Reshaping a nanobody against an ASCH domain

The target, an ASCH domain-containing protein from Alphaproteobacteria: MVAYSFTPRFEVPILEGRKTRTIRAIGRRRHARPGEELQLYVGMQTSACRLLARRSCSSVVPVRLVFGTAGLAELFEVDGAPIAPAAMEAFARADGFEDTGDMARFWFATHAKRGTAVVDFAGLMVSWA

The starting binder, a nanobody: QVQLQESGGGLVQAGGSLRVSCAASGRLLSDYDVAWFRQAPGKEREFLAAMDSDGTKLYGDSVRGRFTISRDYAKNSVDLQLDGLRPEDTAVYYCAATEPSDDNNWDWDSAYWGQGTQVTVSS

The predicted pose of the binder on its target:
Amino acid sequence: MVAYSFTPRFEVPILEGRKTRTIRAIGRRRHARPGEELQLYVGMQTSACRLLARRSCSSVVPVRLVFGTAGLAELFEVDGAPIAPAAMEAFARADGFEDTGDMARFWFATHAKRGTAVVDFAGLMVSWA
Amino acid sequence: QVQLQESGGGLVQAGGSLRVSCAASGRLLSDYDVAWFRQAPGKEREFLAAMDSDGTKLYGDSVRGRFTISRDYAKNSVDLQLDGLRPEDTAVYYCAATEPSDDNNWDWDSAYWGQGTQVTVSS
Repeated sequence: MVAYSFTPRFEVPILEGRKTRTIRAIGRRRHARPGEELQLYVGMQTSACRLLARRSCSSVVPVRLVFGTAGLAELFEVDGAPIAPAAMEAFARADGFEDTGDMARFWFATHAKRGTAVVDFAGLMVSWA
Repeated sequence: QVQLQESGGGLVQAGGSLRVSCAASGRLLSDYDVAWFRQAPGKEREFLAAMDSDGTKLYGDSVRGRFTISRDYAKNSVDLQLDGLRPEDTAVYYCAATEPSDDNNWDWDSAYWGQGTQVTVSS
């Protein structure tokens, strides 16, 4: 099985079933495979660590997210293919954000440094529904 | 300690392209956050692009859509493809490498720096 940690803001979306995937850097640690158990935690490696849910991994696909010009969503690619601009808002909500603006602010806060105008992230989308 | 060597600079006509490369010896650049900067005479050092250790690409506003950062694992290098070059892109191009940080706070003043490679764009 594979464990994933979330910030508290995603607890309610996960428990309500609105958030059904997580987007992660490839990194050095192994990611889940389809059929594998996922353990979803809040606050891993803290004294407030708790298990939110156990889920079954349904898919793992490459993803690319590009946020540019004042943190606006410019391009989302899933499994090598761009999604239509009209679908970007639904994509953001299925990842537990209110809208693409909310998602862009989160991604910039996580990745951007001083002087950054574009964040071009490549990683994996691990889904459980 | 890592030593960085830039290469690929030169003279090019406006509208042309160059590829500048930042190679390291002794250490893997994939373990570092690596950035490209440039500095023209009389100007401050300008951030262009970075490749963080997880592979995320970060770009400055002035070069977005024209410059592309990439990693070459075989050559242990981080490269910057410079397309659509203009005379105002004339500068010394530098790479820098620093330890990755969890807090989104790079300290480029404490980074390892290359010696730079000159890019000159003629009209």

The site centres on target residues T110 to F121, which run from a helix through a loop into a strand, with A25 and E74 also taking part. The nanobody's CDR2 lies along the strand and its CDR3 approaches the loop. Numbering is sequential along each chain rather than by an antibody scheme.

All structures and outcomes here are computed, and none is measured. Each mutant is compared with the parent sequence, the best design up to that point.

How does D54W+Y59T+W106E affect the predicted favourability of binding? In CDR2, D54 rests on target A25, and Y59 lies against target V118 while forming backbone hydrogen bonds with A117 and V118. In CDR3, W106 leans on target K113. Favourability falls sharply, and no reliable complex emerges. Losing two aromatic surfaces while adding bulk at 54 may be too much, though the edits cannot be judged separately.

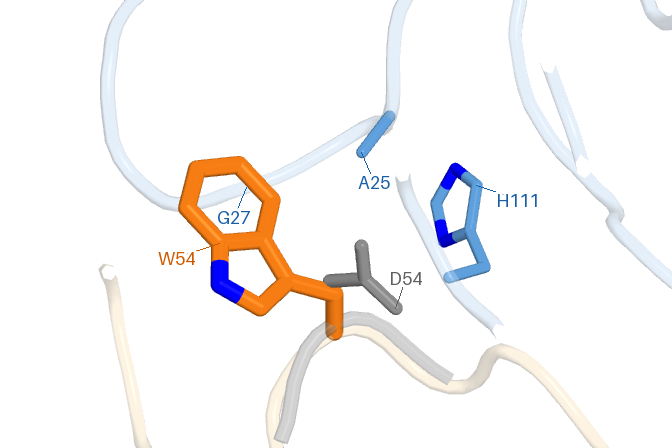
D54W overlaid on the parent's pose near target A25, G27 and H111, with the old side chain gray, the new one orange and target residues blue. Only one of the repeated predictions is pictured each time, with dashes for its possible hydrogen bonds; the text follows the consensus of the predictions, so the two can differ.

Is Y59I+N105Q tolerated without loss of predicted affinity? Y59 pairs with the target strand, while N105 in CDR3 only grazes target K113. No, much of the predicted affinity is lost, and the binder's placement becomes uncertain. Isoleucine can make the same backbone bonds, so the fit of tyrosine against target V118 may matter, although N105Q could contribute.

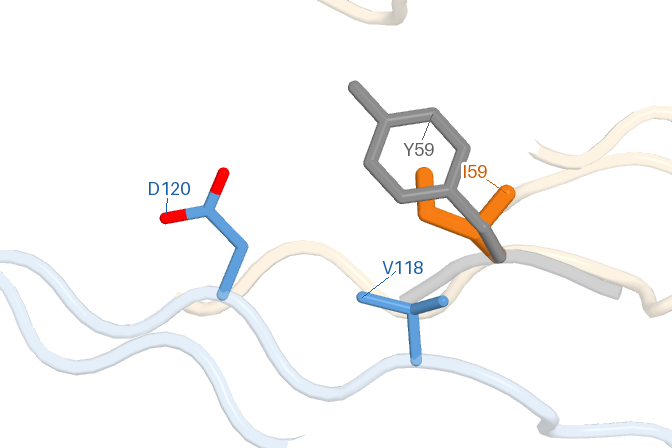
Y59I beside target V118 and D120.

Is D52K+T98I expected to increase affinity? D52 in CDR2 brushes target H111, and T98 in CDR3 has no lasting contact. Yes, an increase is expected, and this mutant becomes the parent sequence. K52 hydrogen-bonds to the backbone of target H111, plausibly because a long lysine can reach a carbonyl at the helix end. I98 stays off the target, though an indirect effect is possible. Binder L58 gains contact with target A112, and binder N104 trades a bond to the backbone of target A109 for a backbone pairing with R114.

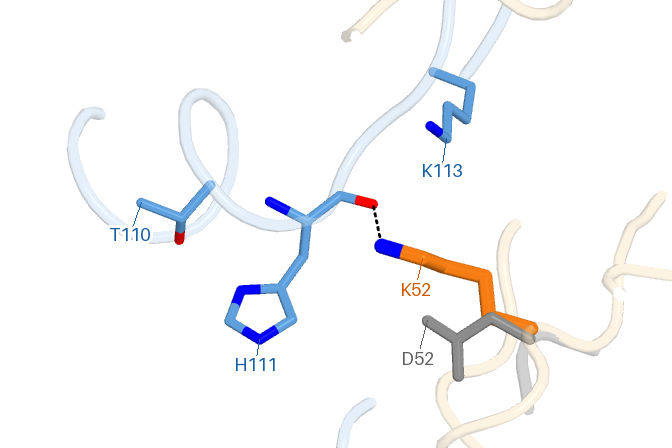
D52K with target T110, H111 and K113.

What impact does N105E have on modelled binding strength? N105 makes only glancing contact with target K113 and R114. Modelled strength increases, and the edit is kept. E105 lies against target R114 and forms a salt bridge with it. This is a single edit, so the gain is its own, probably because a longer, negatively charged side chain complements the arginine.

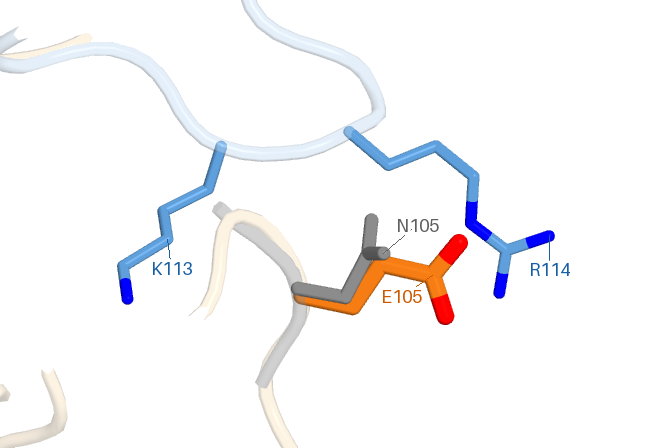
N105E next to target K113 and R114.

Would L58A+N104D tighten or loosen the predicted grip? L58 in CDR2 nestles among target A112, K113, T116 and V119, and N104 pairs with the backbone of target R114. It would loosen the grip greatly, leaving no dependable pose. Alanine probably leaves a gap where leucine bridges loop and strand, but the added charge at 104 may share the blame.

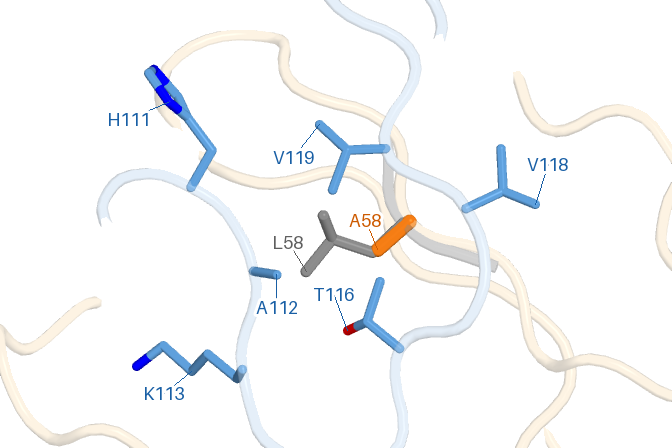
L58A amid target H111, A112, K113, T116, V118 and V119.

Does K57R+L58P give a stronger predicted binder, a weaker one, or no change? K57 in CDR2 pairs backbone to backbone with target D120, and L58 sits against the loop and strand. The binder is predicted to be far weaker, with no convincing docked structure. Arginine preserves the charge, so proline is the likelier culprit: it lacks a backbone NH and tends to disrupt strands.

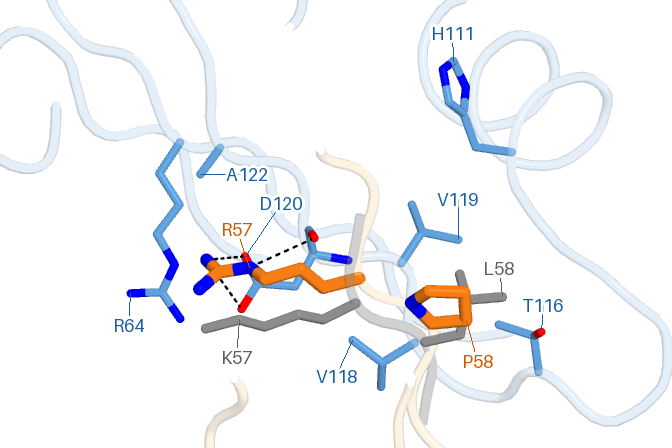
K57R+L58P with target R64, H111, T116, V118, V119, D120 and A122.

What happens to the computed favourability of binding with K57H+N104E+E105V? K57 and N104 make backbone bonds to target D120 and R114 respectively, and E105 holds the salt bridge to R114. Favourability drops steeply, and the binder finds no clear position. Valine cannot form that bridge, and moving the glutamate to 104 apparently fails to compensate, though K57H may also hurt.

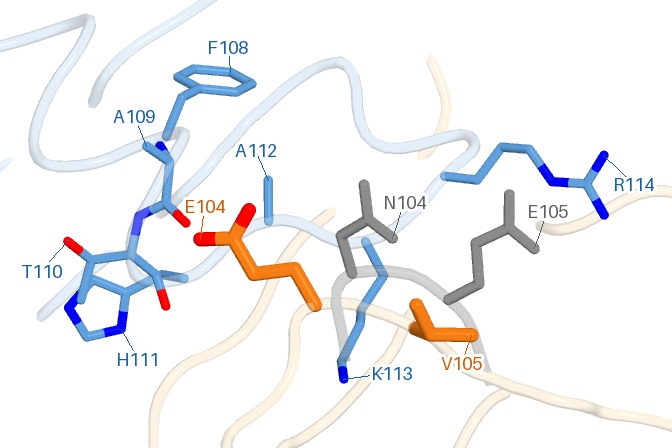
N104E+E105V overlaid on the parent's pose, with target F108 through R114.

Is predicted affinity preserved under D31R+D103S+N104Y? D31 in CDR1 has a salt bridge to target R28, while D103 and N104 in CDR3 make backbone hydrogen bonds to target K113 and R114 respectively. Yes, it even improves, and all three edits carry forward. R31 gives up the bridge and finds no steady partner. S103 and Y104 keep their backbone bonds, and the tyrosine spreads across target A112, K113 and R114. Binder S101 gains a hydrogen bond to target K113, and binder W106 one to the backbone of R114. The ring may help seat CDR3 against the long, partly nonpolar side chains of this loop.

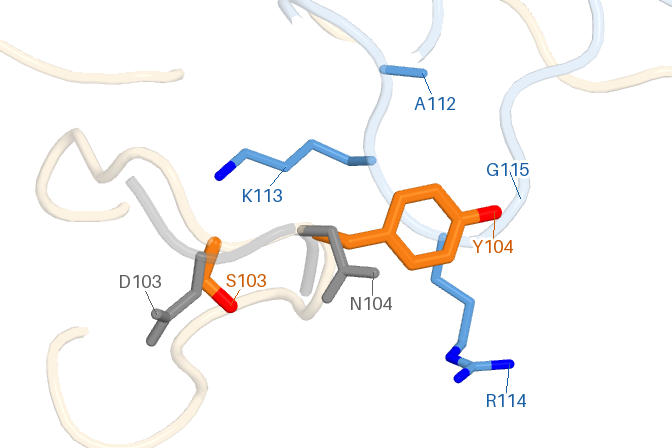
D103S+N104Y against target A112, K113, R114 and G115.

Should K52D+Y104N+E105P be expected to raise affinity? K52 bonds to the backbone of target H111, Y104 covers the target loop, and E105 pairs with target R114. No, a large decrease is expected, and the complex cannot be modelled with confidence. The edits remove the lysine, ring and acid behind those contacts, and proline may also distort CDR3.

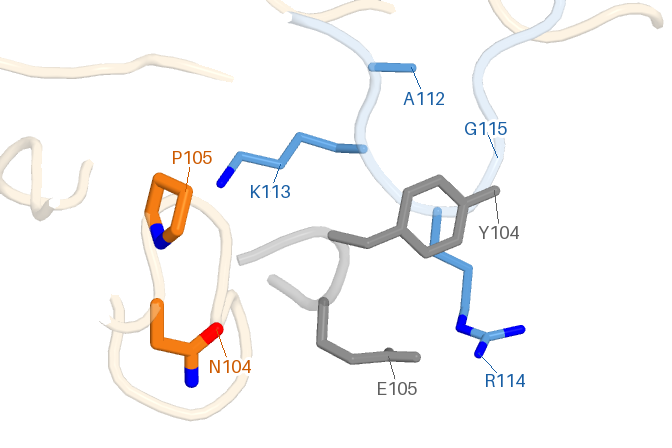
Y104N+E105P overlaid on the parent's pose, near target A112 through G115.

How does S103D+Y104N change modelled binding strength? S103 makes a backbone bond to target K113, and Y104 lies across target A112 to R114. Modelled strength decreases. Both backbone bonds survive, but the ring's packing is gone, as are a hydrogen bond from binder S101 to target K113 and contacts from binder T56 to target F121 and binder R64 to target T69. Since R31 remains, this reversal suggests that the CDR3 pair drove the earlier gain.

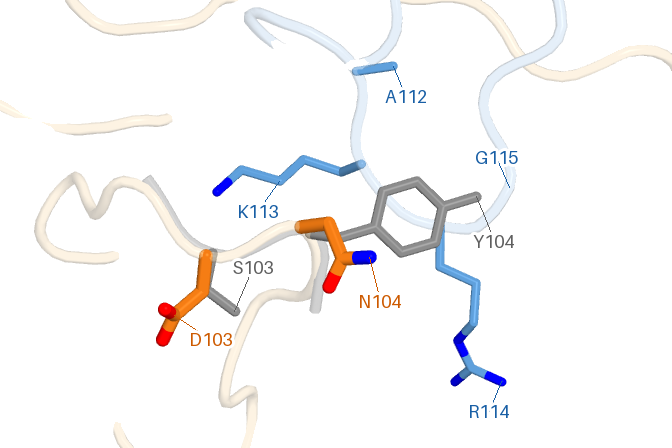
S103D+Y104N beside target A112 through G115.

Is the predicted hold tighter or looser with T56S+S103R+Y104N? T56 in CDR2 touches target H111 and F121, while S103 and Y104 engage the target loop. It is much looser, and no trustworthy arrangement appears. Besides losing the ring, the binder sheds a methyl group at 56 and places a positive charge near target K113 and R114, where repulsion is plausible.

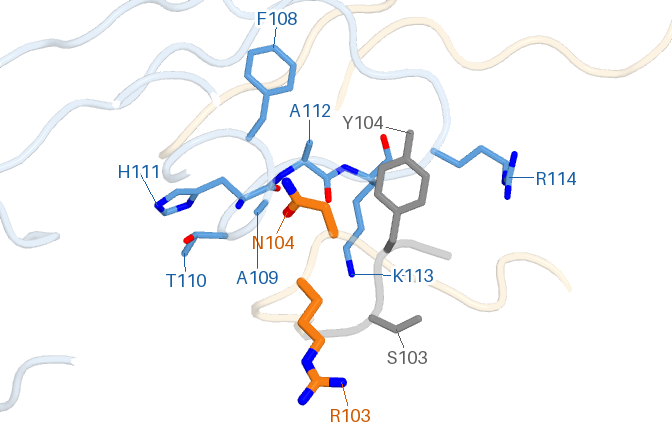
S103R+Y104N overlaid on the parent's pose, with target F108 through R114.

Where does K52D+L58Y+Y104N belong: predicted stronger, weaker or unchanged? K52 reaches the backbone of target H111, L58 spans the target's loop and strand, and Y104 covers the loop. It belongs with the weaker predicted binders. D52 has no stable contact, Y58 retains only target T116 and V119, and N104 merely skims A112 and K113. Binder S101 loses its bonds to target K113, and T56 leaves H111. Binder D54 and T56 gain bonds to the backbone of target G27 and A122 respectively, which apparently cannot offset the weakened hold on the loop.

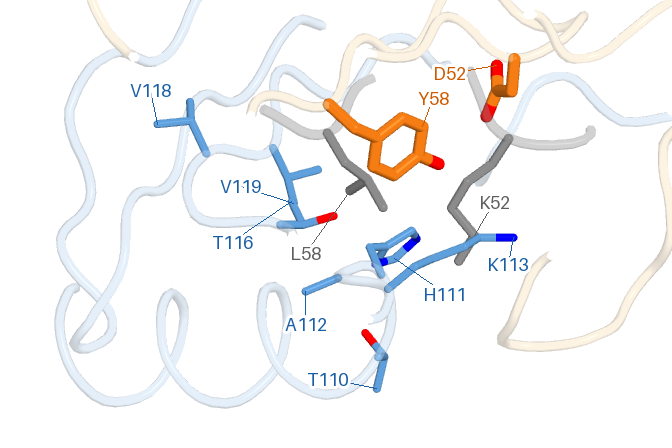
K52D+L58Y with target T110 through K113, T116, V118 and V119.

How does the predicted favourability of binding respond to K57V+L58F? K57 pairs with the backbone of target D120, and L58 fits among target A112, K113, T116 and V119. Favourability goes down a long way, with no well-defined complex. Phenylalanine is hydrophobic like leucine but may be the wrong shape here, and the loss of a positive charge near target D120 could also count.

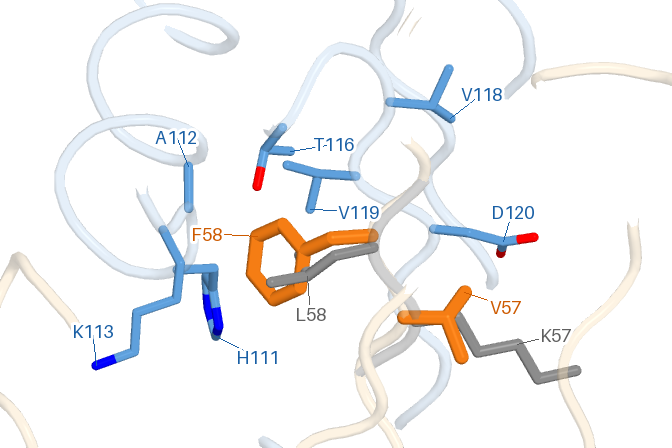
K57V+L58F overlaid on the parent's pose, near target H111 through K113, T116 and V118 through D120.

Can the binder take L58P+Y59W+Y104F without losing predicted affinity? L58 and Y59 lie along the target strand, and Y104 rests on the target loop. No, predicted affinity falls heavily and the docking becomes unreliable. Proline may again disturb the strand pairing, so little can be concluded about the two aromatic swaps.

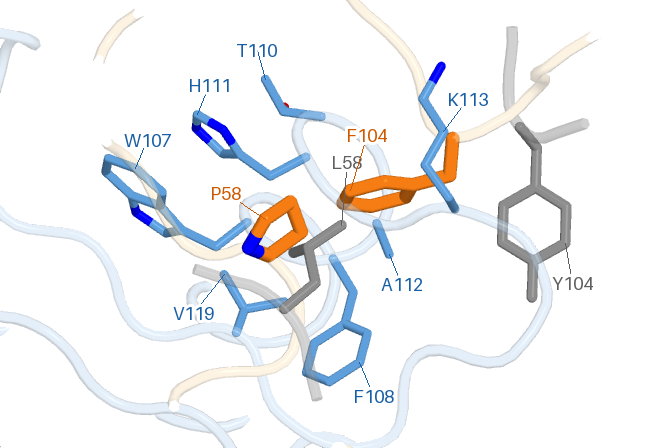
L58P+Y104F overlaid on the parent's pose, with target W107, F108, T110 through K113 and V119.

Is higher affinity expected from D33E+S103N? D33 in CDR1 scarcely reaches target K113, and S103 makes a backbone bond to the same lysine. Yes, affinity is expected to rise, and both edits join the parent sequence. E33 forms a salt bridge with target K113, and N103 keeps the backbone bond, while binder R64 loses its hydrogen bond to target T69. Glutamate's extra methylene probably brings the charge within range, though neither edit is tested alone.

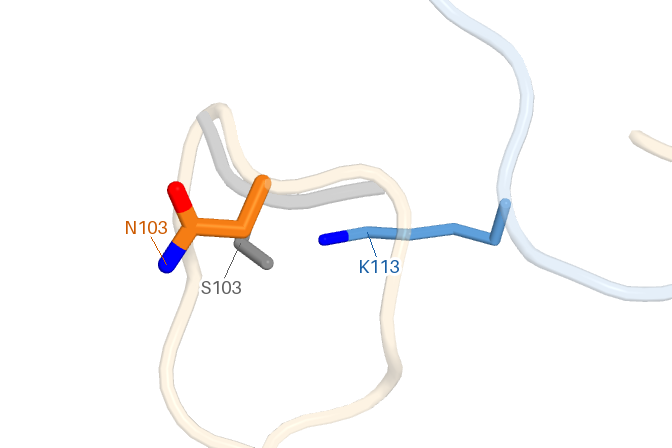
S103N beside target K113.

What does S101R+E105Y do to computed binding strength? S101 in CDR3 hydrogen-bonds to target K113, and E105 makes the salt bridge to target R114. Computed strength decreases greatly, and no credible binding mode remains. Adding a positive charge and removing a negative one probably suits this basic loop poorly, and both replacements are bulkier.

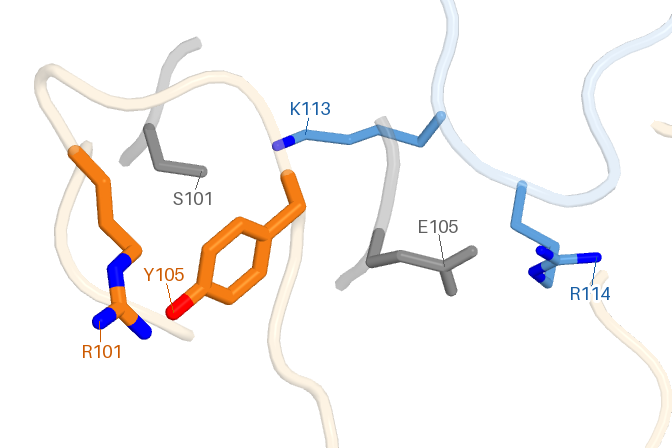
S101R+E105Y overlaid on the parent's pose, facing target K113 and R114.

Would E33R+D54E+T56A firm up or slacken the predicted grip? E33 pairs with target K113, D54 rests on target A25, and T56 contacts target H111 and F121. It would slacken it considerably. R33 has no steady contact, E54 only brushes target A25 and F121, and A56 keeps H111 alone. Binder S101 and L58 lose target K113, despite new contacts from binder F47 to K113 and from K52 and L58 to H111. Reversing the charge beside the target lysine is a likely cause, perhaps compounded by poorer CDR2 packing.

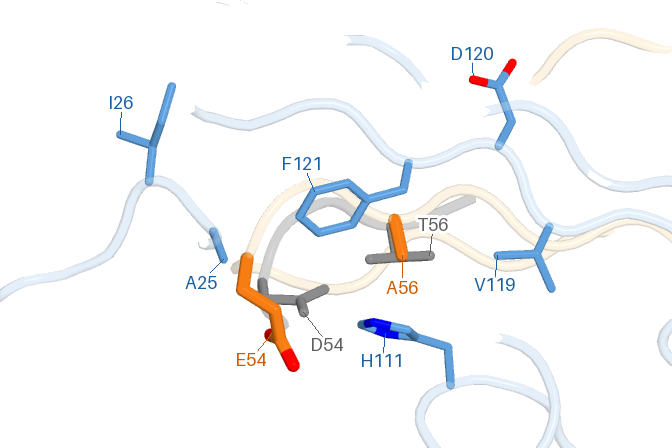
D54E+T56A with target A25, I26, H111 and V119 through F121.

The best design overall carries D31R+D33E+D52K+T98I+D103N+N104Y+N105E. It is predicted to bind far better than the start, with a confidently modelled interface.

Its sequence: QVQLQESGGGLVQAGGSLRVSCAASGRLLSRYEVAWFRQAPGKEREFLAAMKSDGTKLYGDSVRGRFTISRDYAKNSVDLQLDGLRPEDTAVYYCAAIEPSDNYEWDWDSAYWGQGTQVTVSS

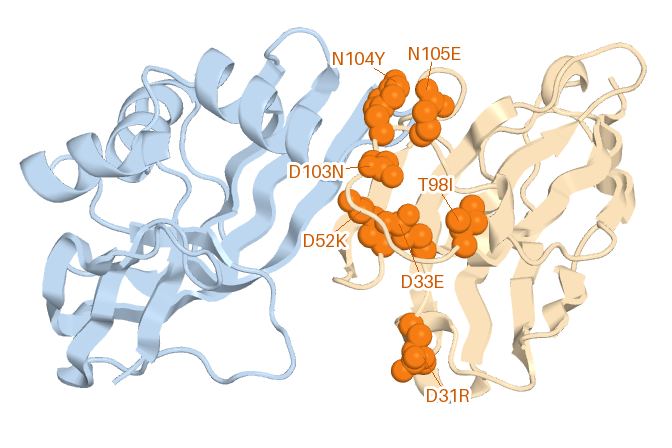
The final complex, with the target pale blue, the binder pale orange and side chains that differ from the start as orange spheres.

What does this target want from a binder? Along its strand, the predictions favor keeping CDR2 paired through the backbone at binder positions 57 and 59, with leucine at 58 against target T116 and V119, tyrosine at 59 against V118, and threonine at 56 against H111 and F121. Lysine at 52 reaches the backbone of target H111. From the framework, binder F47 meets target G115 and T116, D61 meets A117, and R64 forms a salt bridge with E74.

At the basic loop, the predictions favor glutamates at binder positions 33 and 105 for target K113 and R114, compact neutral polar residues at 101 and 103, tyrosine at 104 and tryptophan at 106. They disfavor arginine at 33, 101 or 103, proline at 58 or 105, loss of the acid at 105 or the ring at 104, and replacements at 57 to 59. These warnings all come from combined edits, so they are firmer as patterns than as verdicts on any one residue.